# Nanobody mutations against a Morganellaceae fimbrial operon regulator

The site on this target, a fimbrial operon regulator from Morganellaceae, mixes aromatic and aliphatic side chains with charged ones on a largely helical surface. A binder has to cover the nonpolar patches while leaving the nearby carboxylates either a polar partner or access to water. All structures and binding effects described here are computed, and none has been measured.

Target sequence: MIKYNVNEEFVRASQRVNDINKLIGFFLKDIRKSNNLTGEEIAKKLDISQQQWSRYERGVNKLSLDKLLVILLILDVSPHEVLDYLFDYIATEVKKENALDAMIFT

Starting nanobody (VHH): QVQLVESGGGVVQPGRSLRLSCAASGFIFSMNRMGWYRQAPGKQRELVASISGPTGDANYADSVKGRFTISRDNSKNTMYLQMNSLKPEDTAVYYCAKLRWSGSGYVVDYWGQGTQVTVSS

The two are predicted to dock like this:
Amino acid sequence: MIKYNVNEEFVRASQRVNDINKLIGFFLKDIRKSNNLTGEEIAKKLDISQQQWSRYERGVNKLSLDKLLVILLILDVSPHEVLDYLFDYIATEVKKENALDAMIFT
Amino acid sequence: QVQLVESGGGVVQPGRSLRLSCAASGFIFSMNRMGWYRQAPGKQRELVASISGPTGDANYADSVKGRFTISRDNSKNTMYLQMNSLKPEDTAVYYCAKLRWSGSGYVVDYWGQGTQVTVSS
């Protein structure tokens, strides 16, 4: 088994995603669109302003873990789906840099 | 309940084309990496192509590079495999798959039922 440090490459790739908030913002936009909701409609479900929701989608405001979990619960999205989404993005960035090894399929 | 339904298989002559479709439901399609696998008679199931959820980036087995194109339409919850320049060795049952990250690589989370592709004269 190859045991060079896959964690180091993933950490470097995740740090090159300079603002995880922007990645989470894209994720939130995808969830909203898959639920056929406007920014105004989802903001109402969360009892926040449309402007605040727009800031989350654009990655301007940090989204605390507790707020993310509430959003996932309201939208019926599994936390596992979030992690898979984030790691698939990171794995794709590792592939672009140097290593097909990051894309092991079984 | 996750469902993956393949279609578009059939019998074709060498050199011709087919387009496979996979209709997905029961999960947020746009967030998930999807793949096409195939199993030829007497062989193990193998990856043909995969496509990222967040980026749309594609991976291909060496045997199909330049001939097959994977794509997805997130508005229709559908993945496609365009298969050009088909060869007899492409004869297999083709499976749609929903993938997940296992911590060290991708594993298949759910399989479709499969669609037969036969390439013969």

Numbering is sequential along each chain and follows no antibody scheme. In the starting model, the binder's CDR1 lies against a mostly hydrophobic patch, CDR2 gathers around target D88 and Y89, and CDR3 reaches target F10, F87 and the C-terminal tail. Each variant is compared with the parent sequence, the best design up to that point.

## T to V at position 55

Changing T to V at position 55 in CDR2 is computed to be unfavorable. The threonine rests against target Y89, whereas the valine variant cannot be placed reliably on the target. The two side chains are similar in shape, so the hydroxyl may matter, although it shows no hydrogen bond to the target.

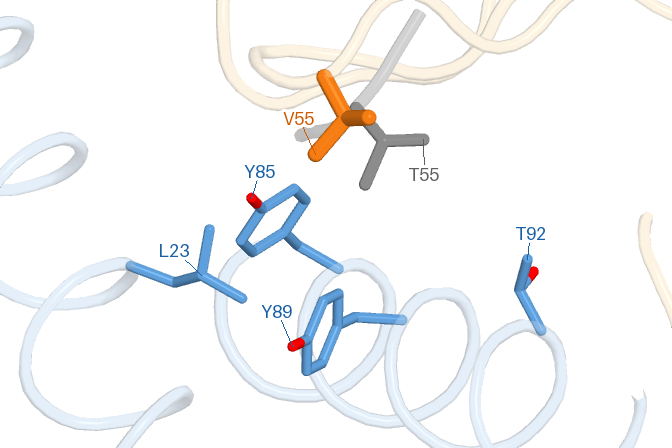
T to V at position 55, with the old side chain gray, the new one orange, and target L23, Y85, Y89 and T92 blue. In every panel, a dashed line is a polar contact in that particular model; some don't hold up in repeat predictions, and the text doesn't count them.

## V to Y at position 108

With V to Y at position 108 in CDR3, computed binding is essentially unchanged. Valine only grazes target T106, and tyrosine finds no lasting partner. Elsewhere, binder D57 switches its salt bridge from target K95 to K96, and framework contacts with target F105 disappear. The parent sequence keeps valine.

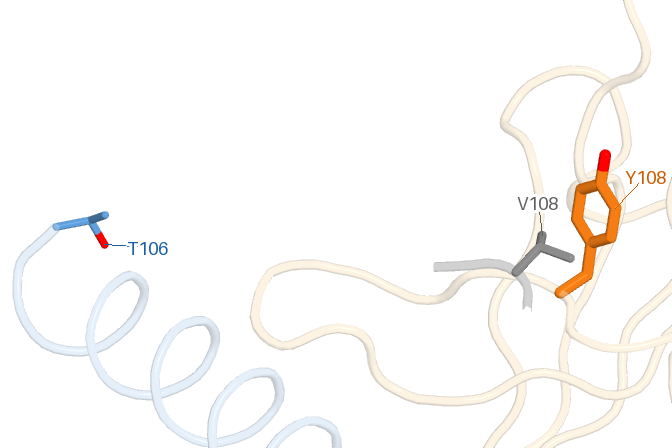
V to Y at position 108, beside target T106.

## T to L at position 55

The variant with T to L at position 55 is predicted to bind more weakly. Threonine's contact with target Y89 gives way to an uncertain binding arrangement. Since both valine and leucine fall short, a small polar residue probably suits this spot better than a hydrocarbon.

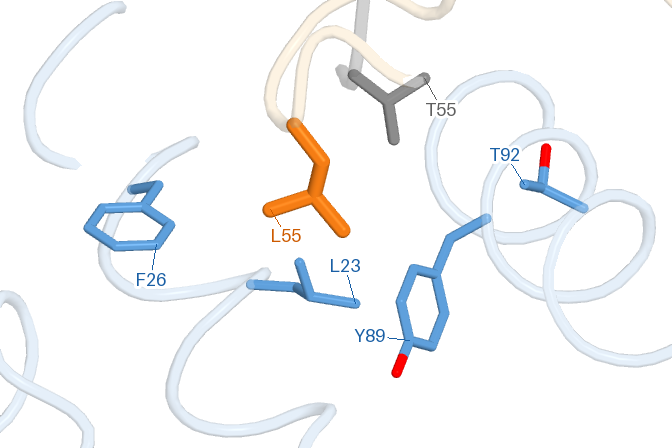
T to L at position 55, with target L23, F26, Y89 and T92.

## R to K at position 33

Mutating R to K at position 33 in CDR1 leaves predicted binding about level. Lysine reproduces both arginine's packing and its salt bridge with target D88, so the guanidinium group appears dispensable. Arginine stays in the parent sequence.

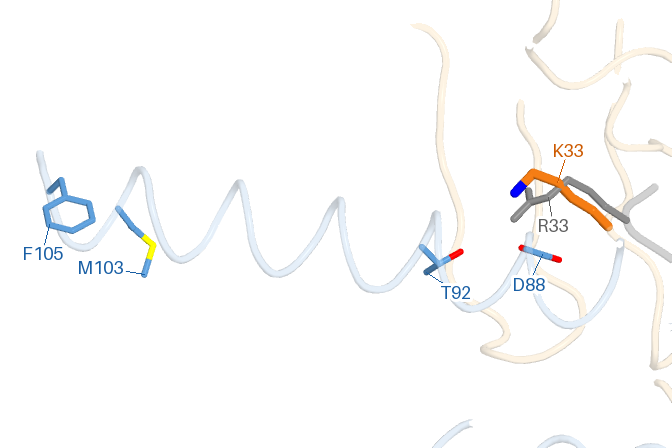
R to K at position 33, with target D88, T92, M103 and F105.

## S to Y at position 52

Computed binding goes down with S to Y at position 52 in CDR2. Serine hydrogen-bonds to target D88, and the tyrosine variant yields no dependable model of the complex. Tyrosine also has a hydroxyl, but its bulky ring probably carries that group too far out to take serine's place.

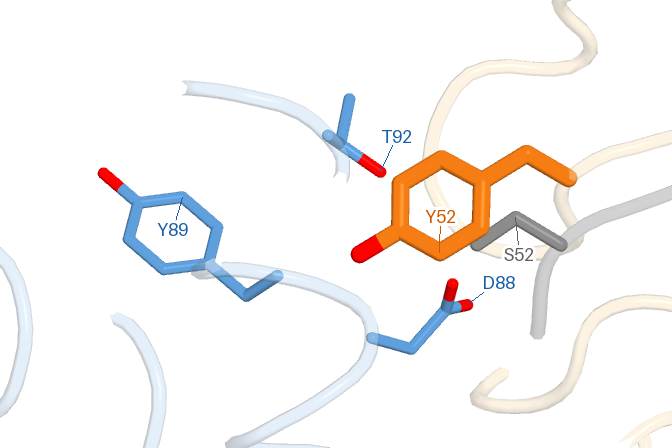
S to Y at position 52, near target D88, Y89 and T92.

## G to P at position 53

G to P at position 53 in CDR2 is predicted to diminish binding. The glycine backbone hydrogen-bonds to target D88; with proline, the binder's placement is unresolved. Proline lacks an amide hydrogen and restricts the backbone, and either property could disrupt that bond.

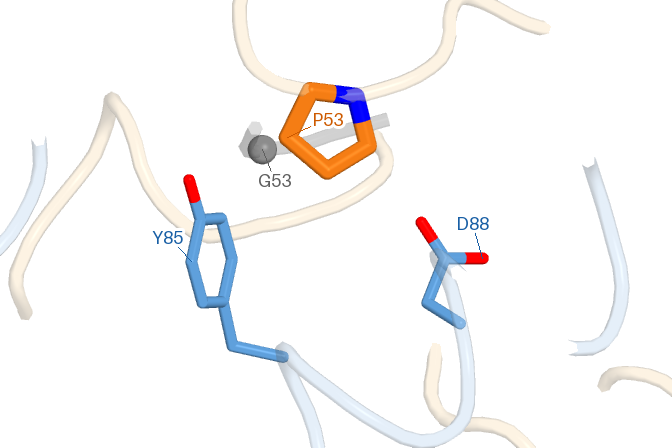
G to P at position 53, beside target Y85 and D88.

## M to I at position 31

The variant with M to I at position 31 in CDR1 is predicted to bind more tightly. Methionine touches target F27, I31, E81 and Y85. Isoleucine exchanges target I31 for D30 and keeps the others, while binder I28 settles against target I31 and S34. Binder D57 loses its salt bridge to target K95, and binder N59 its packing against target F105.

A shorter, branched side chain has less freedom to lose on binding and may seat CDR1 more snugly. This variant becomes the parent sequence.

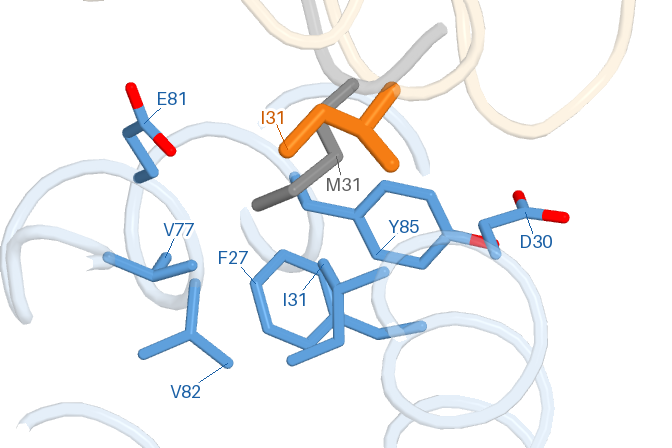
M to I at position 31, among target F27, D30, I31, E81 and Y85.

## P to V at position 54

Computed binding drops sharply with P to V at position 54 in CDR2. Proline nestles against target Y85, D88 and Y89, and the valine variant has no trustworthy docking arrangement. Valine offers similar nonpolar bulk, which suggests that the ring's shape or backbone restraint is what counts.

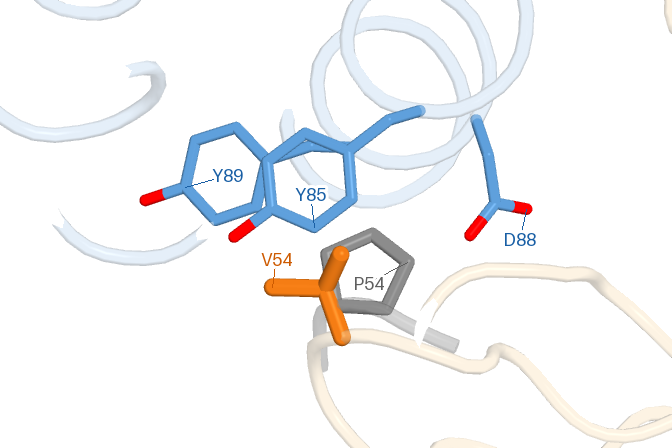
P to V at position 54, with target Y85, D88 and Y89.

## W to Y at position 101

Replacing the CDR3 aromatic, W to Y at position 101, is computed to be roughly neutral. In the current parent sequence tryptophan lies against target F87; tyrosine touches both F87 and A91. Binder L47, S50 and L99 meanwhile lose contact with target F105. A smaller ring seems adequate, but the mutation is not carried forward.

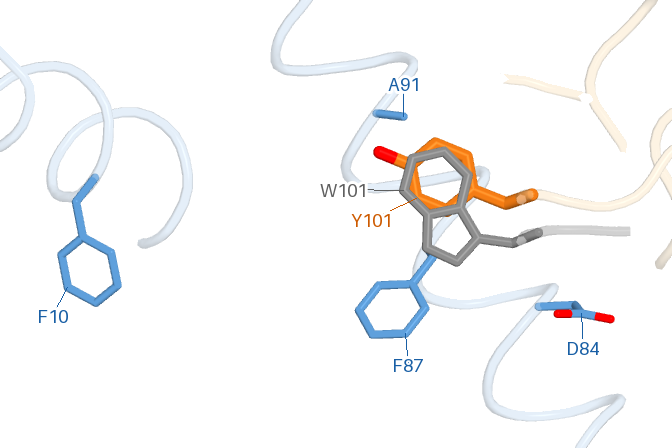
W to Y at position 101, with target F10, D84, F87 and A91.

## I to R at position 31

I to R at position 31 is computed to be strongly unfavorable. Isoleucine sits among target F27, D30, E81 and Y85, while the arginine variant cannot be positioned with confidence. The nearby acids might seem to invite a cation, but the position more likely needs compact nonpolar packing against the aromatic rings.

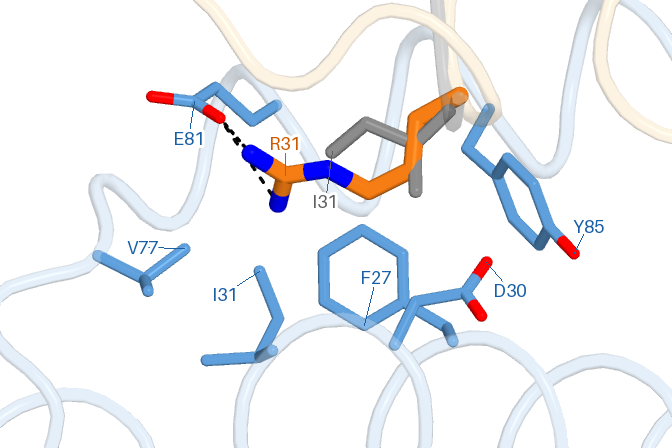
I to R at position 31, among target F27, D30, E81 and Y85.

## P to L at position 54

With P to L at position 54, the nanobody is predicted to bind far more weakly. No reliable arrangement replaces proline's fit against target Y85, D88 and Y89. A longer hydrophobic side chain apparently cannot make up for the missing ring.

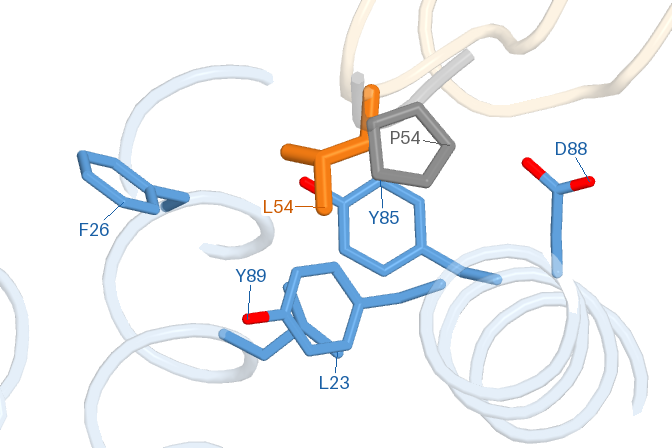
P to L at position 54, near target L23, F26, Y85, D88 and Y89.

## P to Y at position 54

P to Y at position 54 is predicted to diminish binding greatly. Proline's partners include target Y85 and Y89, with which another aromatic could in principle stack, yet no convincing complex emerges. Excess bulk and a looser loop are both plausible causes.

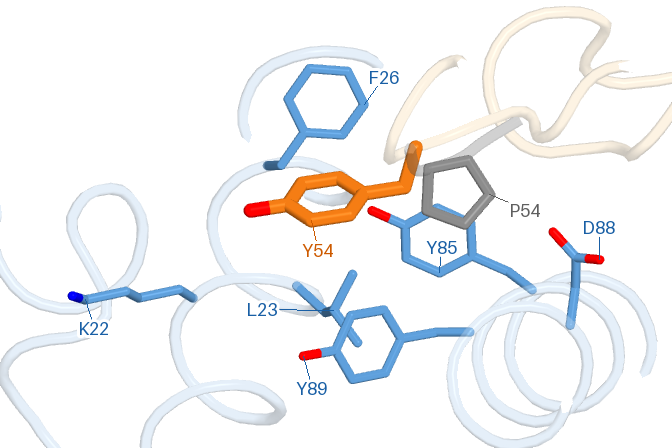
P to Y at position 54, near target K22, F26, Y85, D88 and Y89.

## L to N at position 99

Predicted binding holds about steady with L to N at position 99 in CDR3. Leucine leans on target F105, whereas asparagine makes no persistent contact. This contact with the target's tail therefore seems to contribute little. The parent sequence retains leucine.

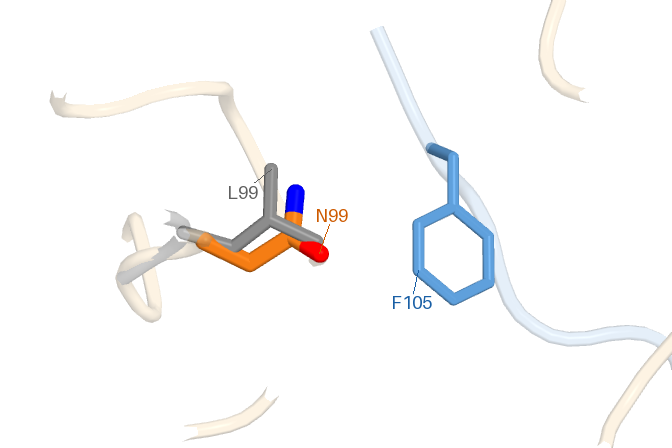
L to N at position 99, beside target F105.

## G to A at position 53

Computed binding goes up with G to A at position 53. Alanine preserves the backbone hydrogen bond to target D88 and adds packing against target Y85. Its methyl group plausibly fills a small gap, and unlike proline it leaves the amide hydrogen available. The mutation joins binder I31 in the parent sequence.

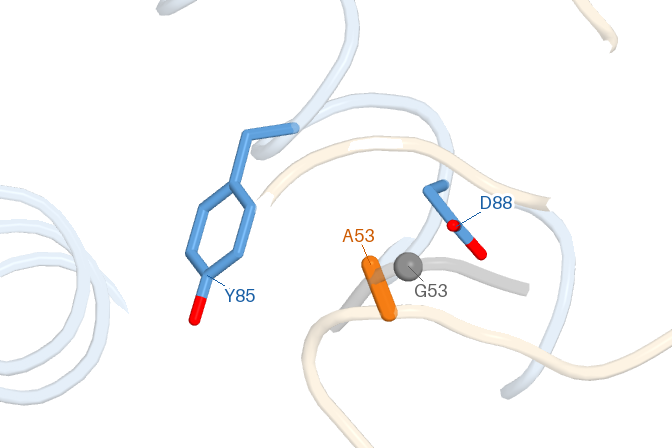
G to A at position 53, beside target Y85 and D88.

## Y to F at position 106

Y to F at position 106 in CDR3 is predicted to boost binding. In the parent sequence, tyrosine touches target A91 and shares a backbone hydrogen bond with target I104. Phenylalanine instead lies against target F87 and D88. Binder W101 also gains packing against target F10 and D84, plus a backbone hydrogen bond to the latter.

Removing the hydroxyl may make the ring easier to bury against the helix, letting both aromatics settle. The mutation is carried into the parent sequence.

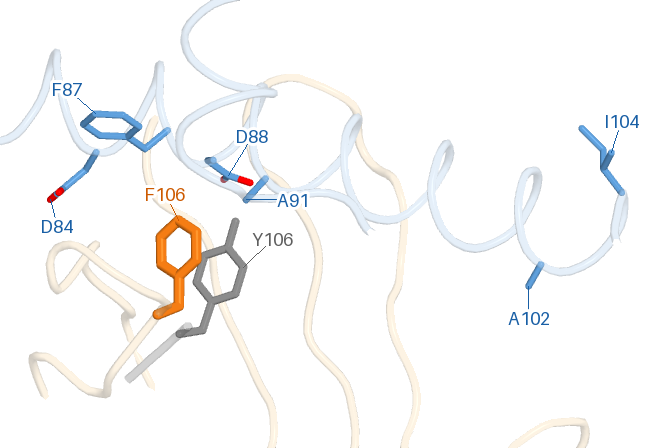
Y to F at position 106, with target D84, F87, D88, A91 and I104.

## P to G at position 54

The mutation P to G at position 54 is computed to be highly unfavorable. Where proline meets target Y85, D88 and Y89, glycine only brushes D88. Its neighbors suffer too: binder S52 loses its hydrogen bond to target D88, and binder T55 leaves target Y89 and T92. With smaller, similar and larger replacements all disfavored, proline probably both supplies packing and organizes the loop.

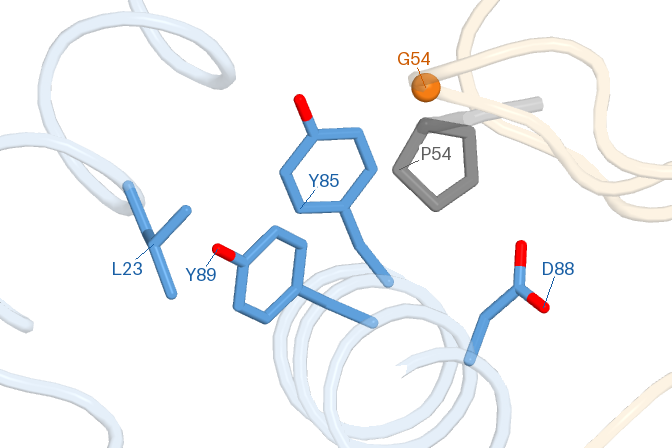
P to G at position 54, with target L23, Y85, D88 and Y89.

## I to V at position 28

Changing I to V at position 28 in CDR1 makes little difference to computed binding. Both side chains reach target I31 and S34, so isoleucine's extra carbon appears unnecessary. The parent sequence is unchanged.

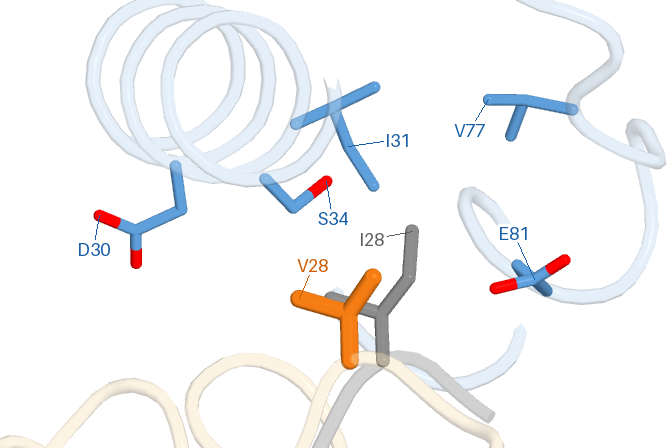
I to V at position 28, near target D30, I31, S34 and V77.

## R to L at position 33

The variant with R to L at position 33 is predicted to bind about as well as the parent sequence. Leucine still touches target D88 but gives up arginine's salt bridge to it and the hydrogen bond to target T92. Elsewhere, binder L99 picks up target I2, and binder W101 picks up target Y4 and V6. These contacts may compensate, or the salt bridge may be worth little once desolvation is paid for. Arginine is retained.

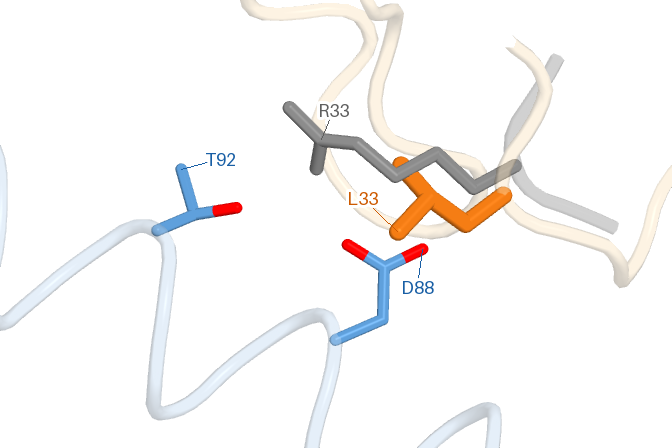
R to L at position 33, beside target D88 and T92.

## S to M at position 52

Computed binding falls steeply with S to M at position 52. Methionine spreads over target D88, Y89 and T92 but forfeits serine's hydrogen bond to D88. Binder A53 also loses its backbone hydrogen bond to that aspartate, and binder P54 no longer rests on it. New contacts with target F105 and T106 do not compensate. As with tyrosine, the likely problem is bulk where CDR2 needs a close polar approach.

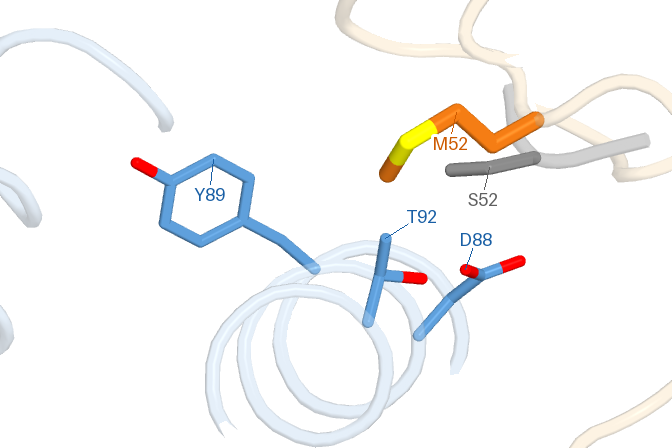
S to M at position 52, with target D88, Y89 and T92.

## The highest-ranked design

The best design combines M to I at position 31, G to A at position 53 and Y to F at position 106. It is predicted to bind far more tightly than the starting nanobody, and its interface is modelled with moderate confidence.

Final sequence: QVQLVESGGGVVQPGRSLRLSCAASGFIFSINRMGWYRQAPGKQRELVASISAPTGDANYADSVKGRFTISRDNSKNTMYLQMNSLKPEDTAVYYCAKLRWSGSGFVVDYWGQGTQVTVSS

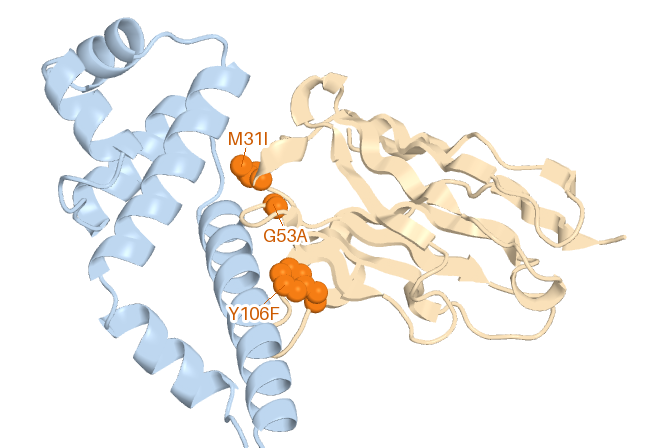
The whole final complex, with the target pale blue, the binder pale orange, and side chains that differ from the start as orange spheres.

## What this target wants from a binder

The predictions favor a compact CDR2 fitted closely around target Y85, D88 and Y89. Binder S52 offers a small hydrogen-bonding side chain to the aspartate, A53 adds a methyl group while keeping its backbone bond, and P54 appears to hold the loop in shape. At position 55, polar threonine is preferred to valine or leucine.

On either side, the models favor nonpolar packing: isoleucine at binder position 31 against target F27 and Y85, phenylalanine at 106 against target F87 and D88, and tryptophan or tyrosine at 101 near target F87 and A91. Binder positions 28, 33, 99 and 108 tolerate the replacements tried, even one that removes a salt bridge.

The predictions argue against bulky residues at 52, proline at 53, replacing proline at 54, and arginine at 31. They favor added hydrophobic contact where it leaves the CDR2 hydrogen bonds to target D88 intact.